An exposed phenylalanine sits among the strands of this binding site, with an acidic patch to one side. It belongs to a leucine-rich repeat domain-containing protein from a Candidatus Lokiarchaeota archaeon, here the target of a 91-residue minibinder. Every structure and outcome below is computed, and none is measured.

Target sequence: MSDIKFVEYKGVKYKILSDPDHMDFLNLSGLDIEDITDVKNLEKVKNLKSLILKDNRITKIAGLGNLMDLEYLILNGNNIRKIEGLDKLKS

Starting binder: MKLEDFIKSEKGDKTVFILVNDKTNNLLFVYYDKKKGGVLKYYDQVGNVLYEATAKDEEDMKEVIEEFIEKFKEEFSEEFIKKVREFRKKL

Modelled complex:
């Protein structure tokens, strides 16, 4: 288990941000993401509390099952048709 | 799972507010602890800090939030400003 400091999408690195209580959050808004699994290293981020996927092109929520600490998920501005794997998340 | 366009967490003396600017995908982060004061950070989409301010108490935090709004007002939508001011009012 490594200390992951960023995720990568289409060659660009996006920093994992922390609040003073060391709970991590990540902004992946507005990137035209269709498939969440295309974000490299996202599945390896263990302490992610908040994930922002606003204004992408996501149609199915998948690939988030390993984010056991996730409490907040922002999906506004997508084309969600199917929700899978959210019943394991704390929210 | 909540599908809101912002994150607000109130746990004990601590409040966290996260809102993405829909025009730029920059991220507003506000943390406030009734006992310790707070911090406002504004990040670009990849995680670099564009603006940061600290506050010692609630009154100061409200001033810091308003100063932030005025500094970046030209890049904000009316809806973004409204949501930030609603948070400030209920702080």
């Amino acid at each position: 288990m490594s200390d992951i400091k960023f995720v990568e999408y289409k060659g660009v690195k996006y920093k994992i941000l922390s609040d003073p209580d060391h709970m991590d959050f990540l902004n992946l808004s507005g990137l035209d993401i269709e498939d969440i699994t295309d974000v490299k290293n996202l599945e390896k981020v263990k302490n992610l509390k908040s994930l922002i996927l606003k204004d992408n092109r996501i149609t199915k929520i998948a690939g988030l099952g390993n984010l056991m600490d996730l409490e907040y998920l922002i999906l506004n501005g997508n084309n969600i048709r199917k929700i899978e794997g959210l019943d394991k998340l704390k929210s | 799972m909540k599908l809101e366009d912002f994150i607000k967490s109130e746990k004990g003396d601590k409040t966290v507010f996260i809102l993405v600017n829909d025009k730029t995908n920059n991220l507003l982060f506000v943390y406030y602890d009734k006992k310790k004061g707070g911090v406002l950070k504004y990040y670009d989409q990849v995680g670099n800090v564009l603006y940061e301010a600290t506050a010692k108490d609630e009154e100061d935090m409200k001033e810091v939030i308003e100063e932030f709004i005025e500094k970046f007002k030209e890049e904000f939508s009316e809806e973004f400003i409204k949501k930030v001011r609603e948070f400030r009012k209920k702080l």

That phenylalanine is the target's Phe25, covered by the binder's Ile18, Leu27, Phe29 and Tyr43. The binder's first strand lies against target Tyr72 and Ile74, and its Lys14 pairs with target Asp21. Each trial modifies the incumbent, the best design so far, and only improvements are carried forward.

## Trial 1: Positions 3 and 68

With leucine 3 changed to isoleucine and phenylalanine 68 to tyrosine, predicted affinity improves over the starting design. In the binder's N-terminal loop, Leu3 only grazes target Asn76, whereas Ile3 rests against target Leu73 and Leu75. Binder Met1 also settles onto target Leu70, Glu71 and Leu73. Helical position 68 makes no lasting target contact, so better hydrophobic seating of the terminus is the likelier cause, though it is not isolated. Both changes are kept.

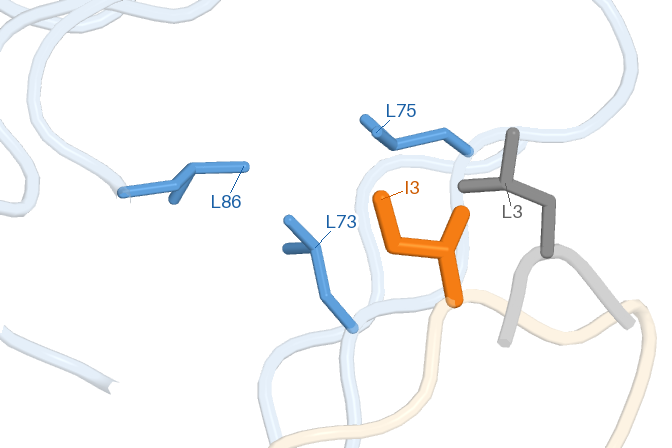
Leucine 3 to isoleucine, with the old side chain gray, the new one orange, and target Leu73, Leu75 and Leu86 blue. Each close-up shows one of several predicted models, with close polar atoms joined by dashes; the description keeps to bonds found in a majority of the models.

## Trial 2: Positions 14 and 29

The variant with lysine 14 to tyrosine and phenylalanine 29 to asparagine comes out behind the incumbent in predicted affinity. On the binder's second strand, Tyr14 still touches target Asp21 but lacks the charge for lysine's salt bridge. On the third, Asn29 keeps contact with target Phe25 and loses Asp19. Either loss may matter, and a new bridge from binder Lys36 to Asp21 apparently does not compensate.

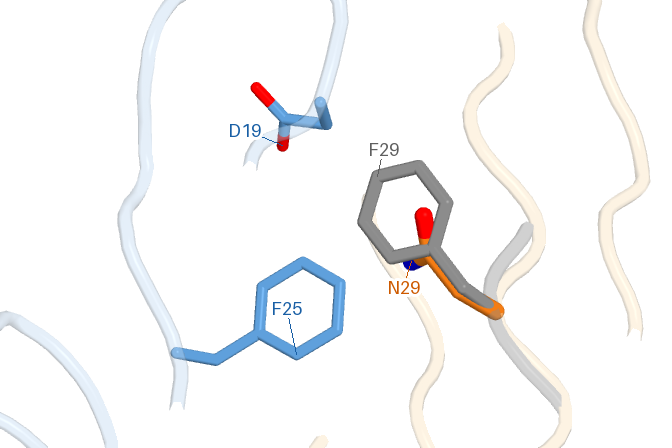
Phenylalanine 29 to asparagine, beside target Asp19 and Phe25.

## Trial 3: Positions 4, 6 and 22

The changes are glutamate 4 to phenylalanine, phenylalanine 6 to tyrosine and aspartate 22 to asparagine, and the predicted effect is strongly destabilizing for binding. All lie in binder loops. Phe4 leans on target Tyr72 but gives up the backbone hydrogen bond to target Leu73, and binder Ile3 leaves Leu73 too. This suggests a dislodged terminus, which Asn22's new hydrogen bond to target Lys54 cannot offset.

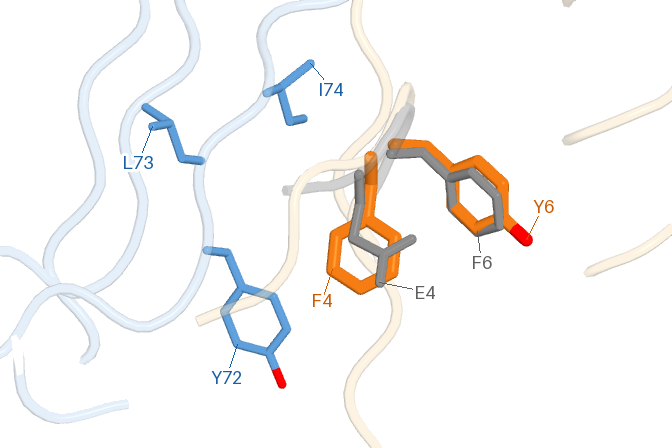
Glutamate 4 to phenylalanine and phenylalanine 6 to tyrosine, with target Tyr72, Leu73 and Ile74.

## Trial 4: Positions 20, 27 and 31

Changing valine 20 to isoleucine, leucine 27 to threonine and tyrosine 31 to leucine is predicted to leave the binder holding far less tightly. In the binder's sheet, Ile20 shifts from target Lys54 to Asn27 and Ile52. Thr27 hydrogen bonds to Asn27 but offers target Phe25 less nonpolar surface, while Leu31 loses tyrosine's packing against target Pro20 and its hydrogen bond to Asp21. Hydrogen bonds to target Lys15 and Ser29 also vanish, so the cause may be distributed.

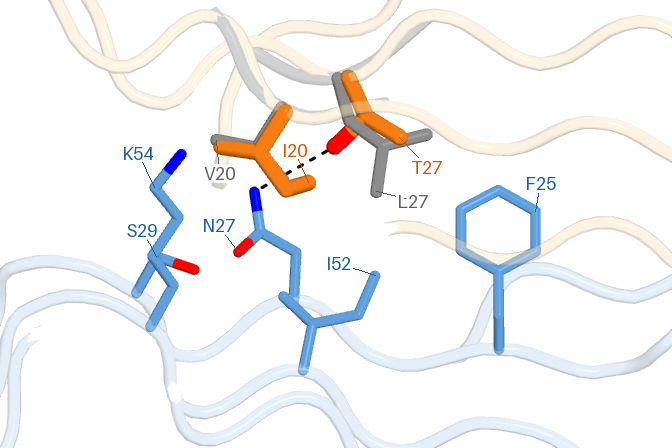
Valine 20 to isoleucine and leucine 27 to threonine, near target Phe25, Asn27, Ile52 and Lys54.

## Trial 5: Positions 6 and 14

There is reason to expect that phenylalanine 6 to aspartate, with lysine 14 to alanine, makes binding weaker. Binder position 6 only brushes target Ile74 in either form. Ala14, short and uncharged, loses the salt bridge and nearly all contact with target Asp21. Binder Lys36 again pairs with Asp21 without rescuing the design, which suggests that position 14 is the better place for this charge.

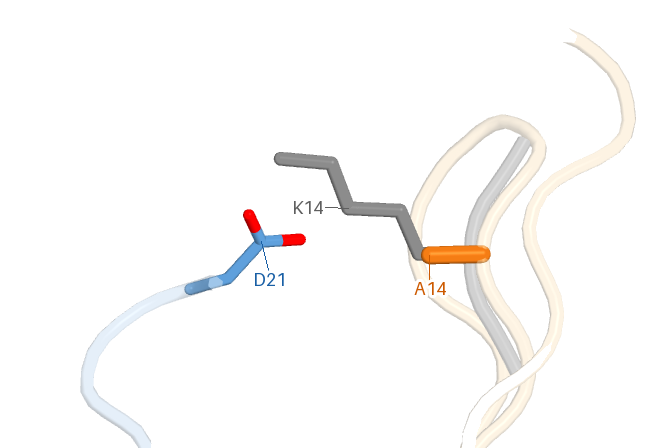
Lysine 14 to alanine, beside target Asp21.

## Trial 6: Positions 18 and 43

Once isoleucine 18 changes to alanine and tyrosine 43 to lysine, binding is expected to decrease relative to the incumbent. Both original binder residues project from strands onto target Phe25. Ala18 still reaches that ring, but with a much smaller side chain, and Lys43 retains only target Leu17. Thinner hydrophobic cover over Phe25 is a plausible explanation, with either change possibly responsible.

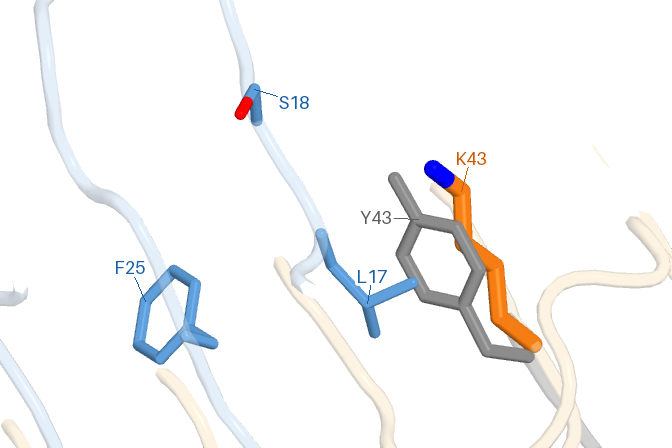
Tyrosine 43 to lysine, with target Leu17, Ser18 and Phe25.

## Trial 7: Positions 9 and 46

With serine 9 changed to threonine and valine 46 to leucine, predicted affinity diminishes versus the incumbent. On the binder's first strand, Thr9 meets target Tyr72 as serine does. Loop residue Leu46 preserves both the packing against target Tyr14 and the backbone hydrogen bond to target Lys15. The contacts do not explain the decline.

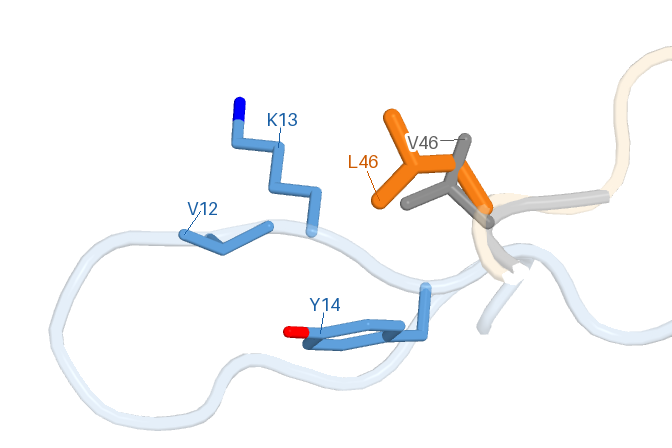
Valine 46 to leucine, near target Val12, Lys13 and Tyr14.

## Trial 8: Positions 6 and 27

The variant with phenylalanine 6 to tryptophan and leucine 27 to phenylalanine comes out far behind in computed affinity. Binder Phe27 adds target Leu17 to its existing neighbors, Phe25 and Asn27, while Trp6 remains at the margin. However, binder Met1 leaves target Leu70 and Glu71, and binder Lys2 loses its backbone hydrogen bond to Glu71. The added bulk may shift the fit at the expense of the terminus.

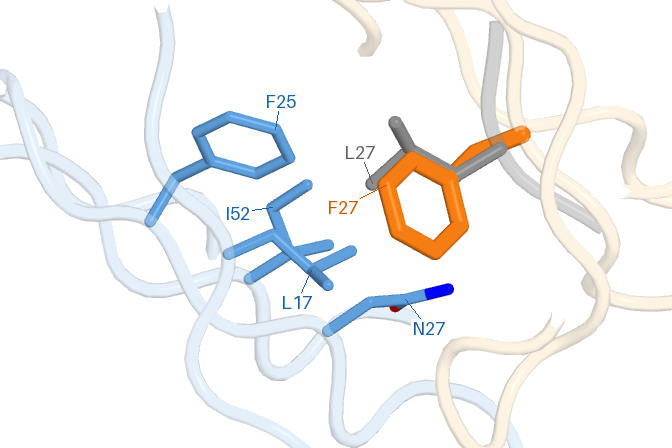
Leucine 27 to phenylalanine, among target Leu17, Phe25, Asn27 and Ile52.

## Trial 9: Positions 2, 31 and 46

Here the changes are lysine 2 to glutamate, tyrosine 31 to methionine and valine 46 to lysine, and the modelled complex is destabilized. Binder Lys2 lies against target Tyr72 and bonds to the backbone of Glu71 and Leu73. Glu2 does neither, perhaps because Glu71 repels it. Binder Met31 also loses tyrosine's hold on target Pro20 and Asp21. Lys46's added contact with target Val12 seems insufficient against these losses.

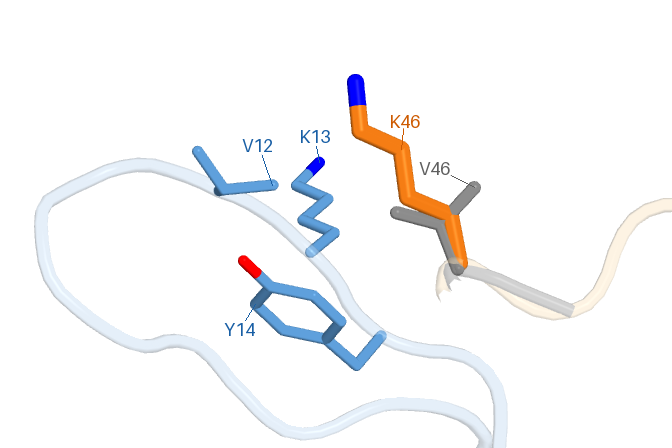
Valine 46 to lysine, beside target Val12, Lys13 and Tyr14.

## Trial 10: Positions 2, 25 and 46

Lysine 2 to glutamate, asparagine 25 to glycine and valine 46 to lysine together leave the binder with a much looser predicted grip. Binder Glu2 again disengages, and this time Lys46 loses its packing against target Tyr14. On the binder's third strand, Gly25 keeps the backbone hydrogen bond to target Asn27 but has no side chain to meet Ser29. Weakening several separate patches may account for the size of the drop.

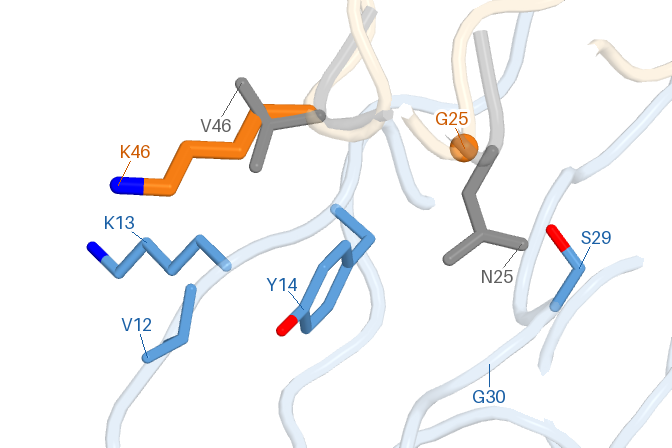
Valine 46 to lysine and asparagine 25 to glycine, near target Tyr14, Ser29 and Gly30.

## Trial 11: Positions 4, 25 and 86

Changing glutamate 4 to valine, asparagine 25 to lysine and glutamate 86 to asparagine is expected to make binding stronger. Binder Val4 gains packing against target Tyr72 and, unlike Phe4, preserves the backbone bond to target Leu73, consistent with valine's preference for extended chains. Binder Lys25 exchanges the hydrogen bond to target Ser29 for a salt bridge to Asp55, lying along Ser29 and Gly30 on the way. Helical position 86 stays off the interface. Either new interaction could explain the gain, and all three changes enter the incumbent.

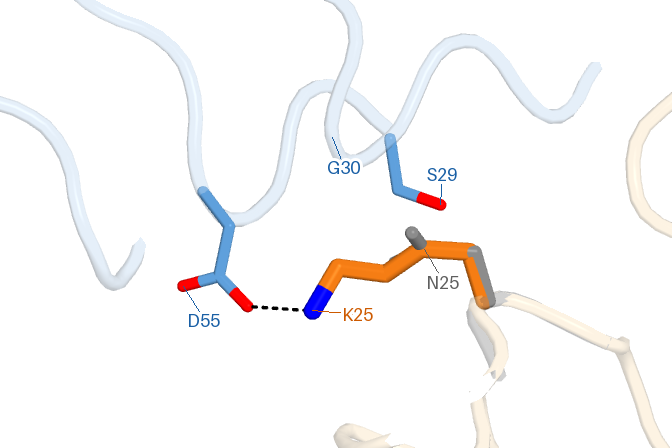
Asparagine 25 to lysine, with target Ser29, Gly30 and Asp55.

## Trial 12: Positions 6, 60 and 84

After phenylalanine 6 to tyrosine, aspartate 60 to glutamate and valine 84 to alanine, binding is expected to stay about level with the new incumbent. Either ring at binder position 6 merely skims target Ile74, and the other positions lie in helices with no lasting target contact. The changes are not kept, but they suggest that Tyr6 is not the main difficulty in trial 3.

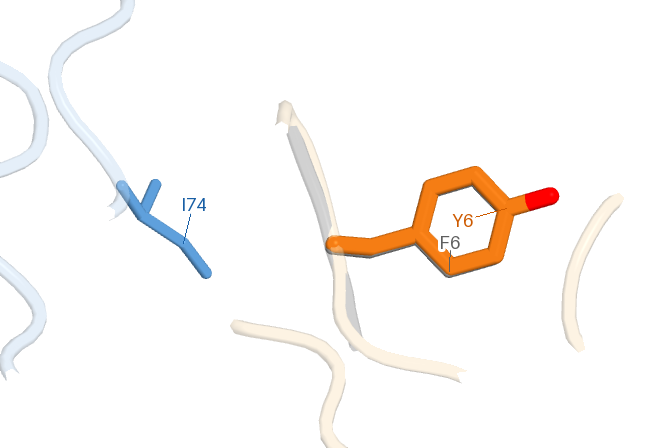
Phenylalanine 6 to tyrosine, beside target Ile74.

## Trial 13: Positions 1, 3 and 43

With methionine 1 changed to leucine, isoleucine 3 to leucine and tyrosine 43 to arginine, predicted affinity falls sharply. Binder Leu1 reaches new partners, including target Leu89 and Ser91, but Leu3 loses target Leu75 and Arg43 loses target Phe25. Hydrogen bonds from binder Val46 and Asn48 to target Lys15 disappear as well. As in trial 6, a flexible cation appears to substitute poorly for the ring at 43, although neither trial tests it alone.

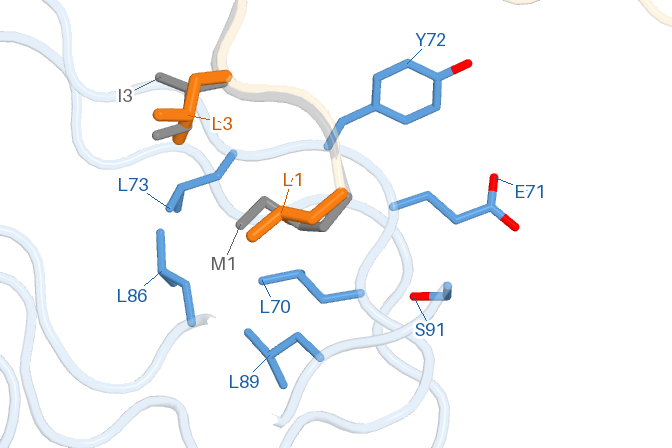
Methionine 1 to leucine and isoleucine 3 to leucine, near target Leu70 through Leu73, Leu86, Leu89 and Ser91.

## Trial 14: Positions 9 and 45

The variant with serine 9 to arginine and glutamine 45 to lysine comes out roughly even in predicted affinity. Binder Arg9 touches target Met23 and forms a salt bridge to Glu71, but binder Lys11 loses its own bridge to that residue. Loop residue Lys45 gives up glutamine's hydrogen bond to the backbone of target Ser29. Gains and losses seem to cancel, and the incumbent stands.

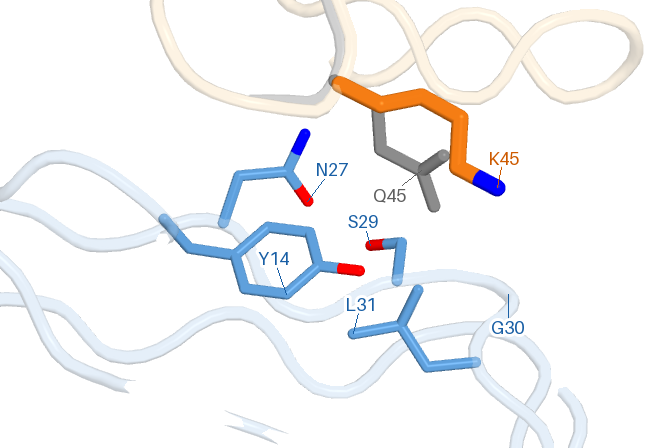
Glutamine 45 to lysine, with target Tyr14, Asn27, Ser29, Gly30 and Leu31.

## Trial 15: Positions 6 and 15

The changes are phenylalanine 6 to tyrosine and threonine 15 to serine, and the computed effect on binding is about neutral. Binder Tyr6 again has only glancing contact with target Ile74, and position 15, on the second strand, does not engage the target in either form. Small rearrangements elsewhere bring no evident benefit, and neither change is retained.

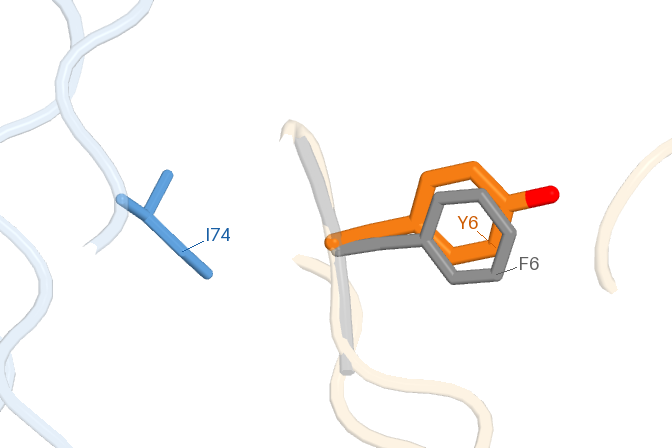
Phenylalanine 6 to tyrosine, next to target Ile74.

## Trial 16: Positions 10 and 13

Glutamate 10 to lysine, with aspartate 13 to asparagine, is predicted to leave the binder holding about as tightly. These positions, on its first strand and the following loop, have no persistent target partner before or after. Making the binder more positive seems to achieve little when the charge pairs with nothing.

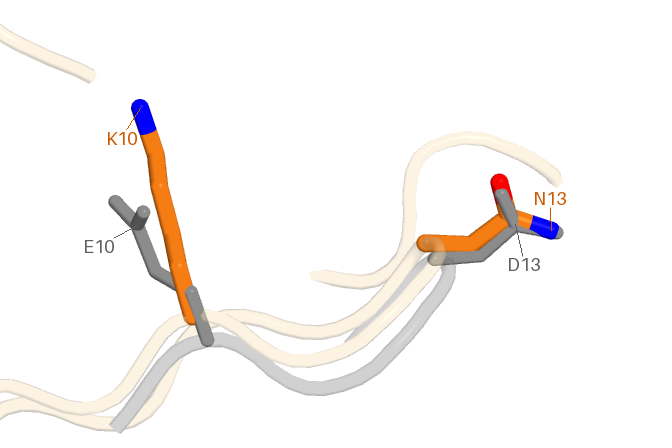
Glutamate 10 to lysine and aspartate 13 to asparagine, with no target residue near enough to show.

## Trial 17: Positions 29 and 32

Once phenylalanine 29 changes to serine and tyrosine 32 to phenylalanine, binding is expected to remain near that of the incumbent. Binder Ser29 keeps contact with target Phe25 but loses Asp19, as Asn29 does in trial 2. Position 32 stays off the interface, and binder Val39 gains contact with target Pro20. The ring at 29 thus appears dispensable, which points toward the loss of Lys14 as the problem in that earlier trial.

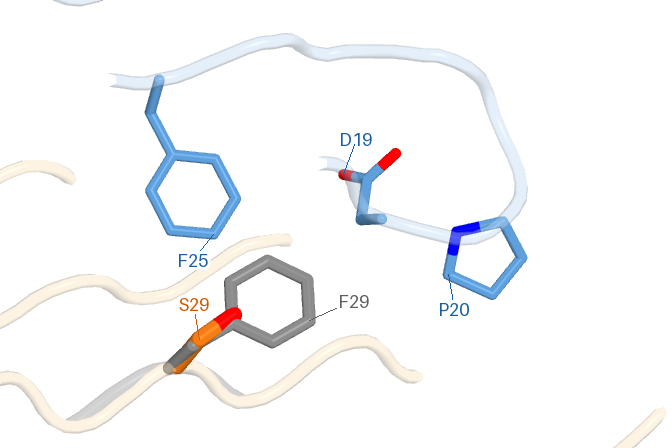
Phenylalanine 29 to serine, near target Asp19, Pro20 and Phe25.

## What the target wants

The best design is the incumbent from trial 11, predicted to bind far better than the start. It carries Ile3, Val4, Lys25, Tyr68 and Asn86.

Final binder: MKIVDFIKSEKGDKTVFILVNDKTKNLLFVYYDKKKGGVLKYYDQVGNVLYEATAKDEEDMKEVIEEYIEKFKEEFSEEFIKKVRNFRKKL

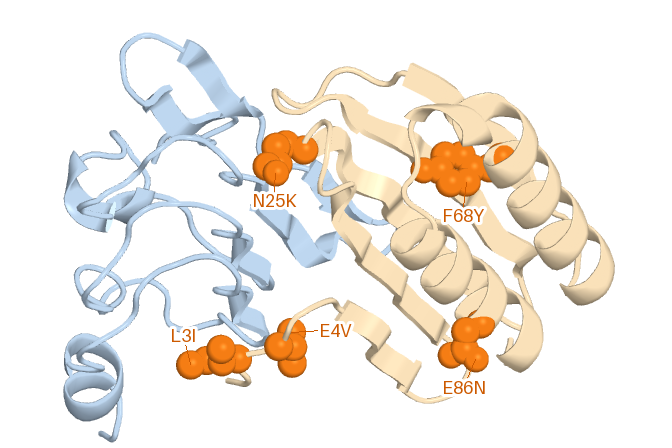
The final complex, with the target pale blue, the binder pale orange and side chains that differ from the start as orange spheres.

The predictions favor an extended binder terminus whose backbone pairs with target Glu71 and Leu73. Met1, Lys2 and the β-branched Ile3 and Val4 suit this arrangement, while variants with glutamate at 2 or phenylalanine at 4 disrupt it. Over target Phe25, they favor aliphatic side chains of moderate size at binder positions 18 and 27 and an aromatic ring at 43. Variants that shrink these residues, enlarge 27 or put a cation at 43 all fare worse.

Around this core, the predictions favor polar groups with specific partners: binder Lys14 and Tyr31 for target Asp21, and binder Lys25 for target Asp55. They also support keeping binder Val46 and Asn48 beside target Lys15, whereas tyrosine at 6, arginine at 9, serine at 29 and lysine at 45 appear tolerated. Because every trial combines changes, these assignments remain inferences. Their common theme is that a new contact helps most when the existing backbone pairing and hydrophobic cover survive it.